# Tuning a nanobody against an E. coli transferase

The target is a transferase from Escherichia coli, possibly just one domain of it. The site combines strands rich in valine and isoleucine with loops carrying glycine, proline and polar residues.

Target sequence: MLKRKIFRLQTRYIIDETAGEVVIGANTRICHGAVIQGPVVIGANCLIGNYAFIRPGTIISNGVKIGFATEIKNAVIEAEATIGPQCFIADSVVANQAYLGAQSTYQ

Starting nanobody: QVQLVESGGGLVQAGGSLRLSCTASGRTDGIRMNAWFRQAPGKEREFLATVSWSDGSTYYMDSVKGRFTISRDKGKNTVYLQMDSLKPEDTAVYYCTAAVIRSVVEIYWGQGTQVTVSS

Modelled complex:
Amino acid sequence: MLKRKIFRLQTRYIIDETAGEVVIGANTRICHGAVIQGPVVIGANCLIGNYAFIRPGTIISNGVKIGFATEIKNAVIEAEATIGPQCFIADSVVANQAYLGAQSTYQ
Amino acid sequence: QVQLVESGGGLVQAGGSLRLSCTASGRTDGIRMNAWFRQAPGKEREFLATVSWSDGSTYYMDSVKGRFTISRDKGKNTVYLQMDSLKPEDTAVYYCTAAVIRSVVEIYWGQGTQVTVSS
């Protein structure tokens, strides 16, 4: 029986404030590989999925879930919205409690 | 808790300029970011520009970059949108927003101000 060695890796994400401030609310989880480029506001109790790319001008309200590898720029994501994996959301408003399925493009 | 009131809209000829104002009142101490959006009849609300409250950094939609300028005056709790070289396709209701952070983020919207650009 082969024993598998489980490597414990520290969660790594990038906060880039060179173009503007990044604000992140309480209890928000930012998963490994996410990149956030300010100016950005992220509210409380959000989930920012692995390898998500949050670009400048984005405002994310409370309780928002952002899926794996989703890219968002210049957008307002209202409270409790769920955005699936591999989406592209630009220049728009995603309504309160909206659900966008995987690979959605919204602008 | 926060009220946003837009003003400065109106009728203007193509090529003209307008300056929109958005004044915040109430519990304004948590404002962190402001943005301008617009909505033309029958279209979805469109992002235009955002400004960070703390350091004044800005970001613009490509279609308005170079024509529109967002700025803020912290002393007056006011955000501005200077609109130059206006075109008929800029005709819309213009809305400001504020992201306010205390324990949670709250997003407030103004009532909107009409901008009409005649040819």
């Amino acid at each position: 029986m082969l024993k598998r060695k489980i490597f414990r890796l520290q969660t790594r994400y990038i906060i880039d404030e060179t173009a503007g401030e990044v604000v992140i609310g309480a209890n928000t989880r930012i998963c490994h590989g996410a990149v956030i480029q300010g100016p950005v506001v992220i509210g409380a109790n959000c989930l920012i999925g692995n390898y998500a790319f949050i670009r400048p001008g984005t405002i994310i309200s409370n309780g928002v879930k952002i899926g794996f590898a989703t890219e968002i720029k210049n957008a307002v994501i209202e409270a409790e919205a769920t955005i699936g994996p591999q989406c592209f959301i630009a220049d728009s408003v995603v309504a309160n409690q909206a659900y966008l399925g995987a690979q959605s493009t919204y602008q | 808790q926060v009220q946003l009131v837009e003003s400065g809209g109106g009728l203007v000829q193509a090529g003209g300029s307008l300056r929109l104002s958005c004044t915040a009142s109430g519990r304004t101490d948590g404002i962190r970011m402001n943005a301008w959006f617009r909505q033309a009849p029958g279209k979805e609300r469109e992002f235009l520009a955002t400004v960070s409250w703390s350091d004044g950094s800005t970001y613009y939609m490509d279609s308005v970059k170079g024509r529109f300028t967002i700025s803020r005056d912290k002393g007056k709790n006011t955000v501005y949108l200077q609109m130059d070289s206006l075109k008929p396709e800029d005709t819309a209701v213009y809305y400001c927003t504020a992201a306010v952070i205390r324990s949670v983020v709250e997003i407030y919207w103004g009532q909107g101000t009409q901008v009409t650009v005649s040819s």

Every structure here is a model, and every verdict on binding is calculated, not measured. Numbering runs sequentially along each chain, without an antibody scheme. Mutations are always in the nanobody, and each round is built on and compared with the current lead, initially the starting design.

## The CDR loops and the target's E21

Round 1 is T50L/A99Y/V104L/V105N. T50 touches target G57, A99 target I59, and V104 target N62. V105 rests against target V41, G43 and S61, with a backbone hydrogen bond to N62. The variant underperforms the starting design in silico and has no reliable pose. Tyrosine may crowd position 99, or asparagine may suit the greasy patch at 105 poorly, but the four effects can't be separated.

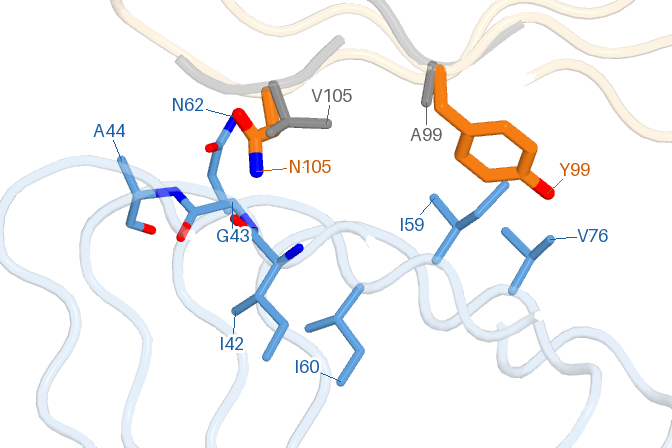
V105N and A99Y overlaid on the earlier pose near target G43, I59 and N62, with old side chains gray, new ones orange and target residues blue. Here and below, any dashes link polar atoms that lie close in one sampled model; the description keeps to bonds found in a majority of the models.

Round 2 tries R32K in CDR1, where arginine forms a salt bridge with target E21 and leans on target V23. It scores above the starting design and becomes the current lead. Lysine only grazes target V41, and the nanobody's V105 loses its own contact there. The contacts don't explain the gain, though the salt bridge is evidently dispensable.

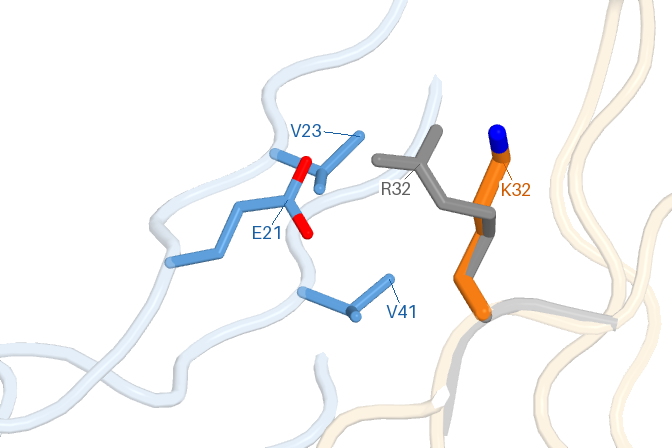
R32K beside target E21, V23 and V41.

In round 3, S54A removes a CDR2 hydroxyl that hydrogen bonds to target E21. This underperforms the current lead in silico, with no dependable placement on the target. Alanine's side chain offers a carboxylate no donor, so that bond probably helps hold CDR2 in place.

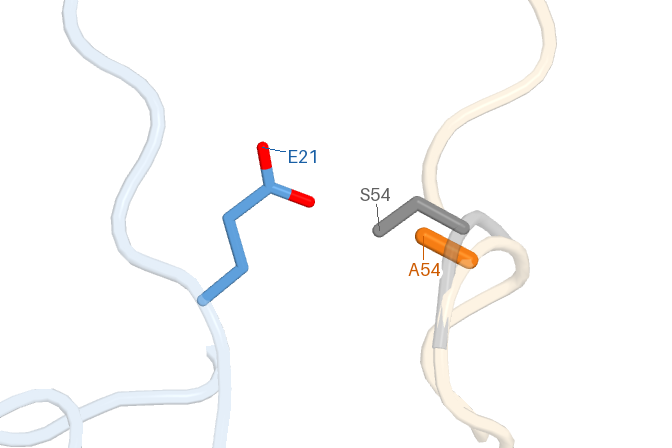
S54A next to target E21.

Round 4 combines T50A/Y59S/A99R/V105T. In the current lead, T50 meets target G57, Y59 covers target P56 and N74, A99 faces target I59, and V105 touches target G43, S61 and N62. The result scores far below the lead, and its pose is uncertain. Losing an aromatic ring and putting a charge against isoleucine are both plausible costs.

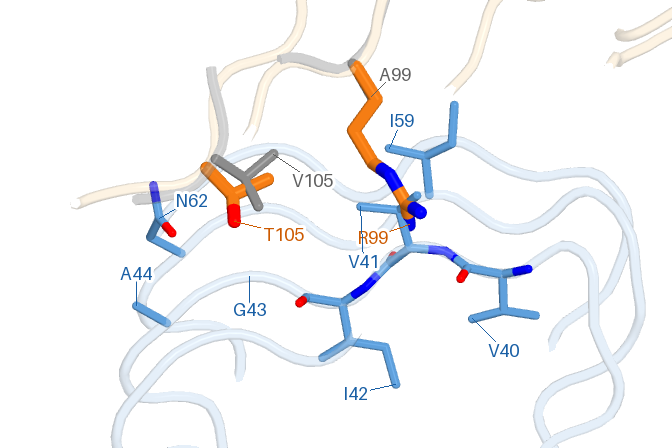
V105T and A99R superimposed on the earlier pose, near target V41, G43, I59 and N62.

Round 5 makes K32T, replacing the lysine that just brushes target V41. In silico it underperforms the current lead by a wide margin, and no trustworthy pose emerges. So light a contact hardly accounts for that. Since arginine and lysine both support a modelled complex, length or positive charge may matter here.

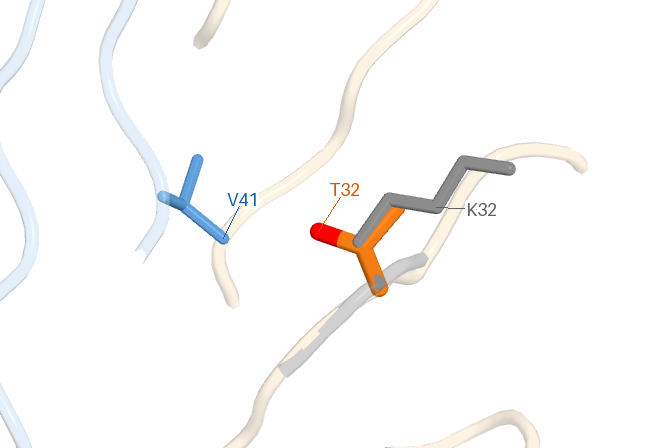
K32T with target V41.

## CDR3 along the strands, and its neighbors

Round 6 brings Y59W/I101T/V105P/I107V. Y59 lies on target P56 and N74, I101 on target V23 and V41, and I107 on target I59, S61 and V76. V105 contacts target G43 and S61 and bonds through its backbone to N62. The design scores far below the current lead and can't be placed with confidence. Proline is one suspect, since it lacks a backbone NH and restricts the loop's shape.

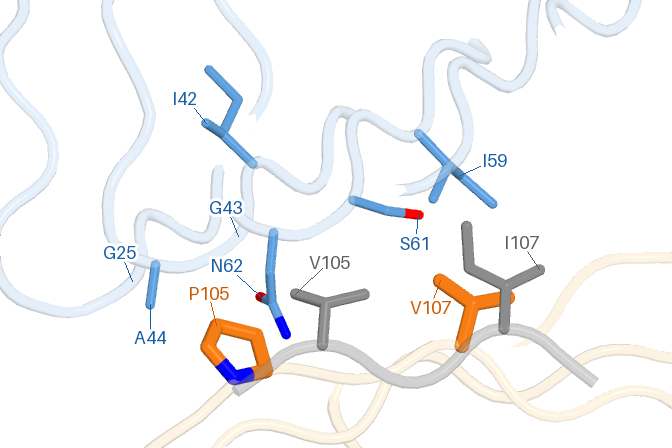
V105P and I107V near target G43, I59, S61 and N62.

Round 7 is S54N/I101L/V104N/V105L. Beforehand, S54 hydrogen bonds to target E21, I101 touches target V23 and V41, V104 touches target N62, and V105 sits by target G43, S61 and N62. This set strongly outperforms the current lead in silico and takes its place.

N54 keeps the bond to target E21, N104 stays against target N62, and L101 shifts to target G25. L105 reaches target V41 and adds a backbone hydrogen bond to S61 alongside the one to N62. The nanobody's D55 also bonds to the backbone of target E21, at the price of bringing two negative charges close. Leucine's longer reach and the added bonds could explain the gain, but no mutation is isolated.

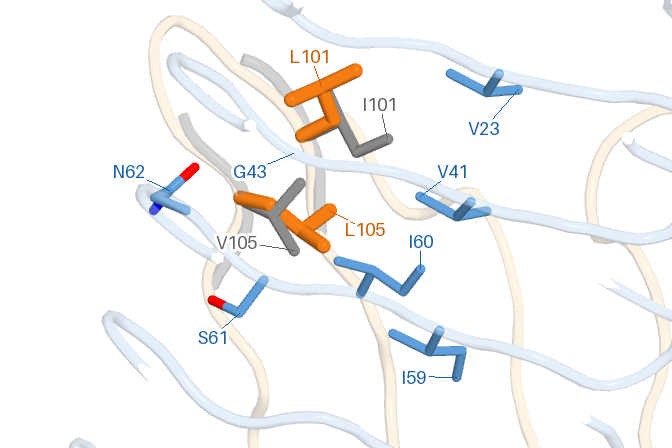
V105L and I101L among target V23, V41, G43, S61 and N62.

Round 8 tests K32H/Y59F/L101D/N104L. K32 now rests on target V23 and V41, Y59 on target P56 and N74, L101 on target G25, and N104 on target N62. The variant scores well below the current lead, without a credible pose. Aspartate at a nonpolar contact may be costly, as may shortening residue 32 and largely removing its charge.

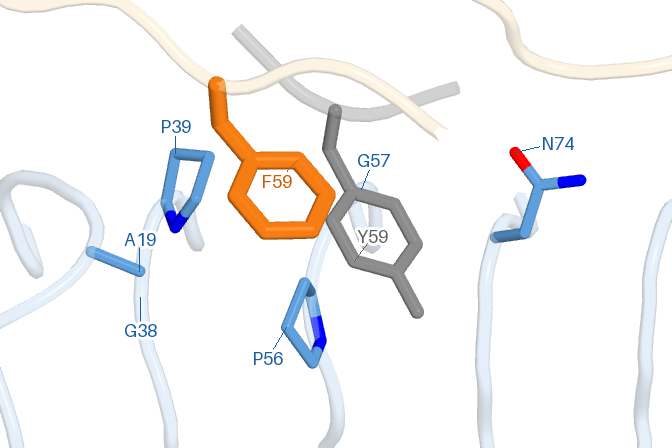
Y59F near target P39, P56, G57 and N74.

Round 9 changes one CDR3 residue, R102N, where arginine has no lasting contact with the target. It scores about level with the current lead, which stays. Asparagine makes no stable contact either, while I107 picks up target E78 and L101 lets go of target G25. This side chain seems to contribute little.

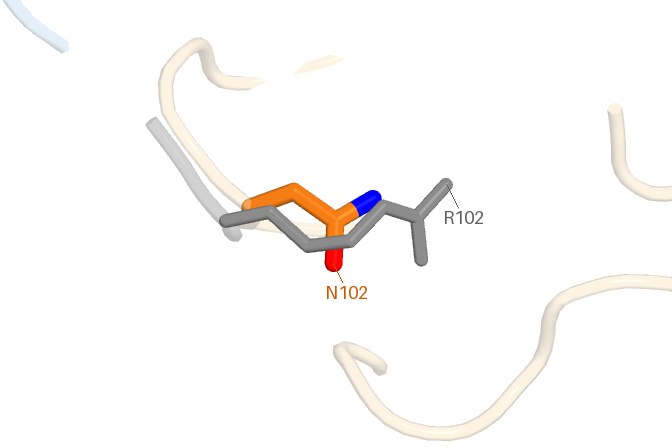
R102N, with no target residue near enough to draw.

Round 10 applies A99S/L101Y/L105G/I107Q. A99 touches target I59 and L101 target G25. L105 covers target V41, G43 and S61, while I107 covers target I59, S61 and V76. The mutant heavily underperforms the current lead in silico, and its pose is unresolved. Deleting the side chain at 105 and making 99 and 107 polar probably strips away much of CDR3's hydrophobic contact.

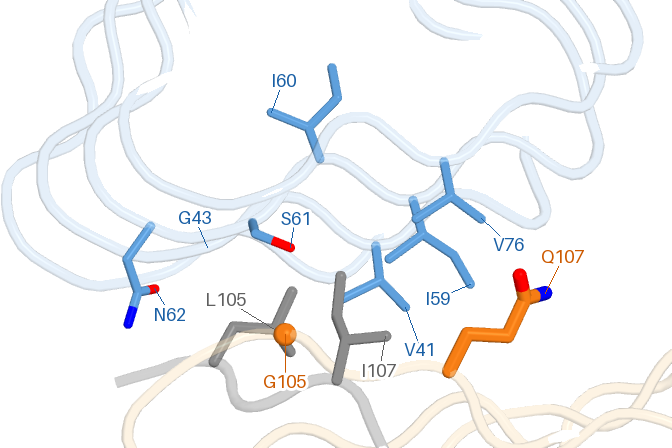
L105G and I107Q facing target V41, I59, S61 and V76.

## CDR2 and CDR3 around the site

Round 11 is N54R, at the asparagine that hydrogen bonds to target E21. The two designs score about the same, so the current lead is kept. Arginine forms a salt bridge with E21, while the nanobody's D55 loses both its bond to that residue's backbone and the nearby charge repulsion. These changes may cancel. Serine, asparagine and arginine can all donate a hydrogen bond, which seems more important here than charge.

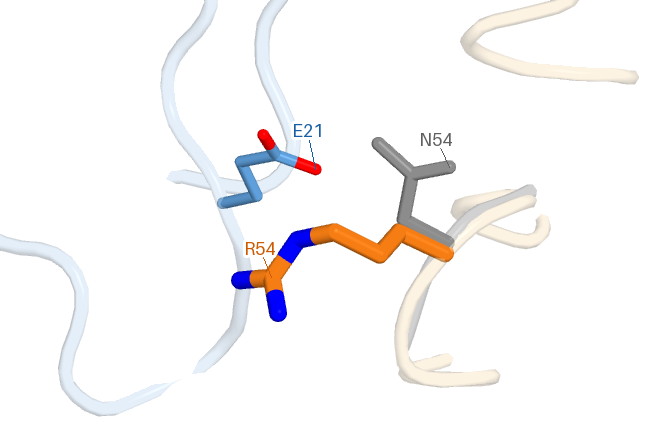
N54R beside target E21.

Round 12 introduces L101F/N104I/L105F/I107L. L101 and N104 touch target G25 and N62 respectively, L105 sits on target V41, G43 and S61, and I107 on target I59, S61 and V76. This version scores far below the current lead and yields no convincing pose. All four replacements are hydrophobic, so shape probably matters too: the rings may be too bulky for these spots.

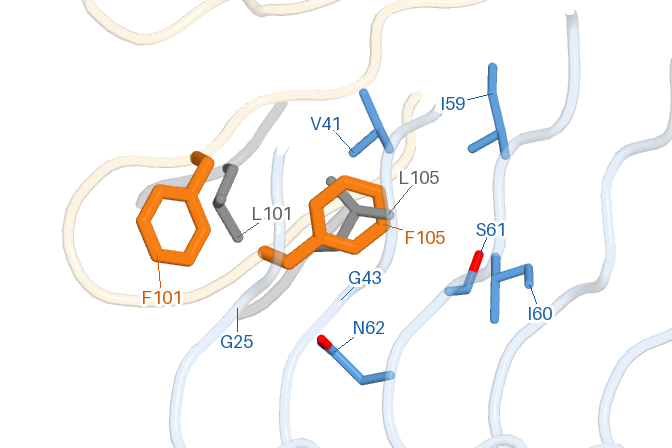
L105F and L101F near target G25, V41, G43 and S61.

Round 13 consists of S52A/R102N/S103V/L105V. S52 skims target E21 and P39, R102 has no regular partner, S103 skims target A44, and L105 lies on target V41, G43 and S61. In silico, the combination falls far below the current lead.

A52 makes the same faint contacts, N102 and V103 make no steady ones, and L101 leaves target G25. V105 keeps target G43 and both backbone bonds but no longer rests on V41 or S61. R102N alone was neutral and also lost the G25 contact, so the shorter residue at 105 is a reasonable, unproven suspect.

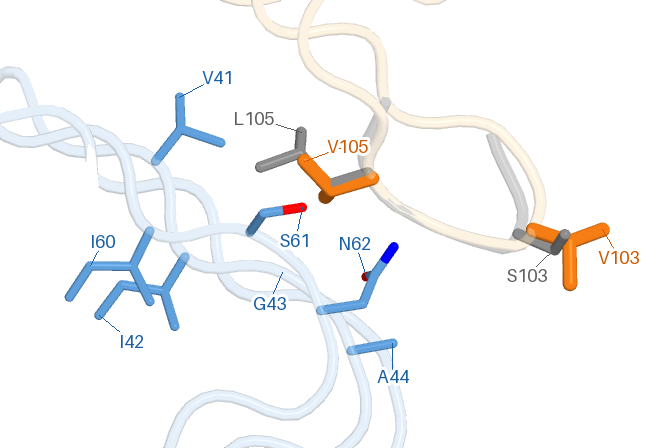
L105V and S103V by target V41, G43, A44 and S61.

Round 14 pairs A99M/I107F. Both original residues touch target I59, and I107 also reaches target S61 and V76. The pair underperforms the current lead badly in silico. M99 holds target I59, and F107 holds I59 and V76 but not S61. Farther away, Y59 gains target G57, but F37 loses target S92, F47 its backbone bond to target D91, and N54 its bond to target E21. Such scattered losses suggest that the added bulk shifts the whole nanobody.

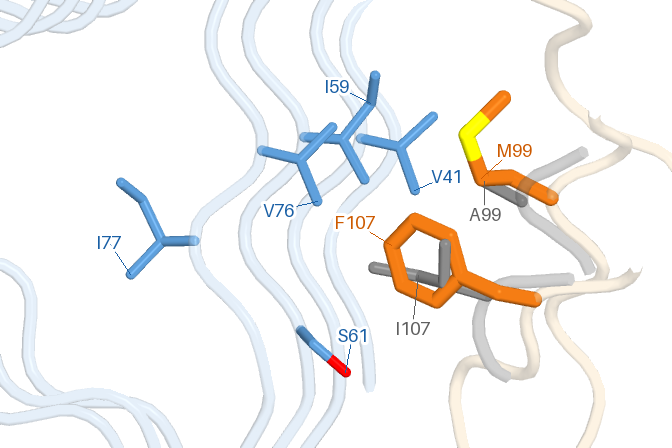
I107F and A99M against target I59, S61 and V76.

## CDR1 and the patch around the target's P39

Round 15 tries M33W. The methionine nestles among target P39, V40, V41 and I59. Tryptophan scores far below the current lead, leaving the pose in doubt. A flexible, unbranched chain can follow this surface, whereas a rigid double ring probably can't fit.

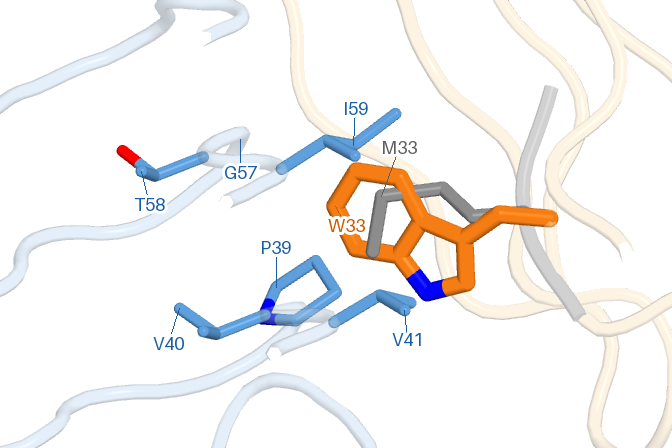
M33W among target P39, V40, V41 and I59.

Round 16 makes M33F/S52H/N104T/L105H. M33 occupies that same patch, S52 lightly touches target E21 and P39, N104 meets target N62, and L105 covers target V41, G43 and S61. The variant greatly underperforms the current lead in silico, with no reliable pose. A ring at 33 may again be a problem, though the other three changes could contribute.

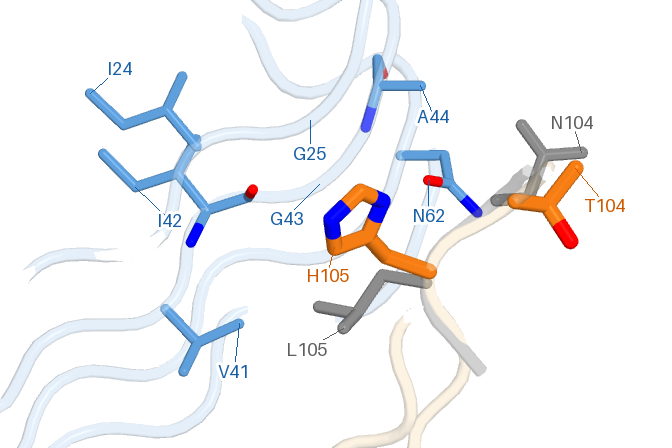
L105H and N104T laid over the earlier pose, near target V41, G43 and N62.

Round 17 is N34M/S52G. N34 has no consistent target contact, and S52 only grazes target E21 and P39. This design scores above the current lead and replaces it. Neither new residue steadily touches the target. However, framework R45 now rests on target V93, and the nanobody's D55 no longer has its charge close to target E21. The benefit may be indirect, through loop shape or internal packing, and can't be assigned to either mutation.

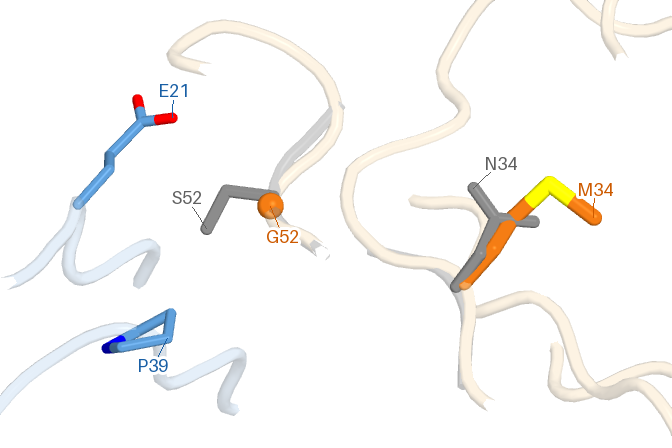
S52G and N34M, with target E21 and P39.

## What the target wants

The best design overall carries R32K/N34M/S52G/S54N/I101L/V104N/V105L. It scores far above the start, and its interface is predicted with confidence.

Final nanobody: QVQLVESGGGLVQAGGSLRLSCTASGRTDGIKMMAWFRQAPGKEREFLATVGWNDGSTYYMDSVKGRFTISRDKGKNTVYLQMDSLKPEDTAVYYCTAAVLRSNLEIYWGQGTQVTVSS

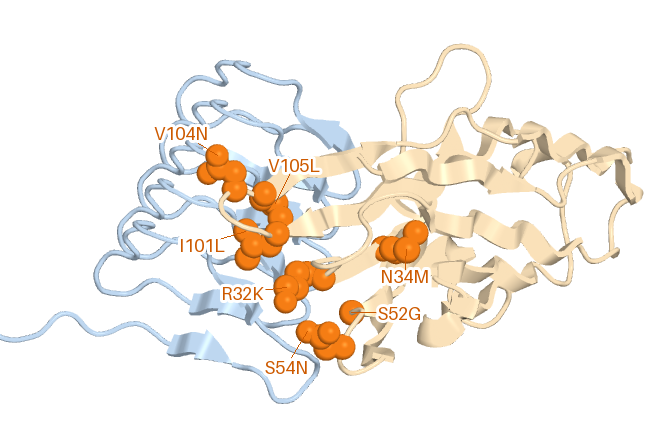
The whole final complex, with the target pale blue, the nanobody pale orange and side chains that differ from the start as orange spheres.

The predictions favor aliphatic side chains of modest size over the target's strands: M33 on target P39 through V41 and I59, L105 on target V41 and G43, and I107 on target I59 and V76, with small A99 alongside. The backbone of 105 bonds to target S61 and N62, flanked by L101 on target G25 and N104 on target N62. These CDR3 preferences come from combined mutations, so they are less certain individually.

Around target E21, the models favor a hydrogen bond donor at 54, with no clear gain from a salt bridge, and lysine at 32. Position 102 tolerates asparagine. Y59 covers target P56 and N74, while framework F37, R45, F47 and W109 engage the region of target V76, E78 and D91 through V93. Those framework residues were never varied.

The clearest things to avoid are tryptophan at 33, threonine at 32 and alanine at 54. Combinations that enlarge 99 and 107, or put rings, proline or glycine at 105, also lower predicted binding.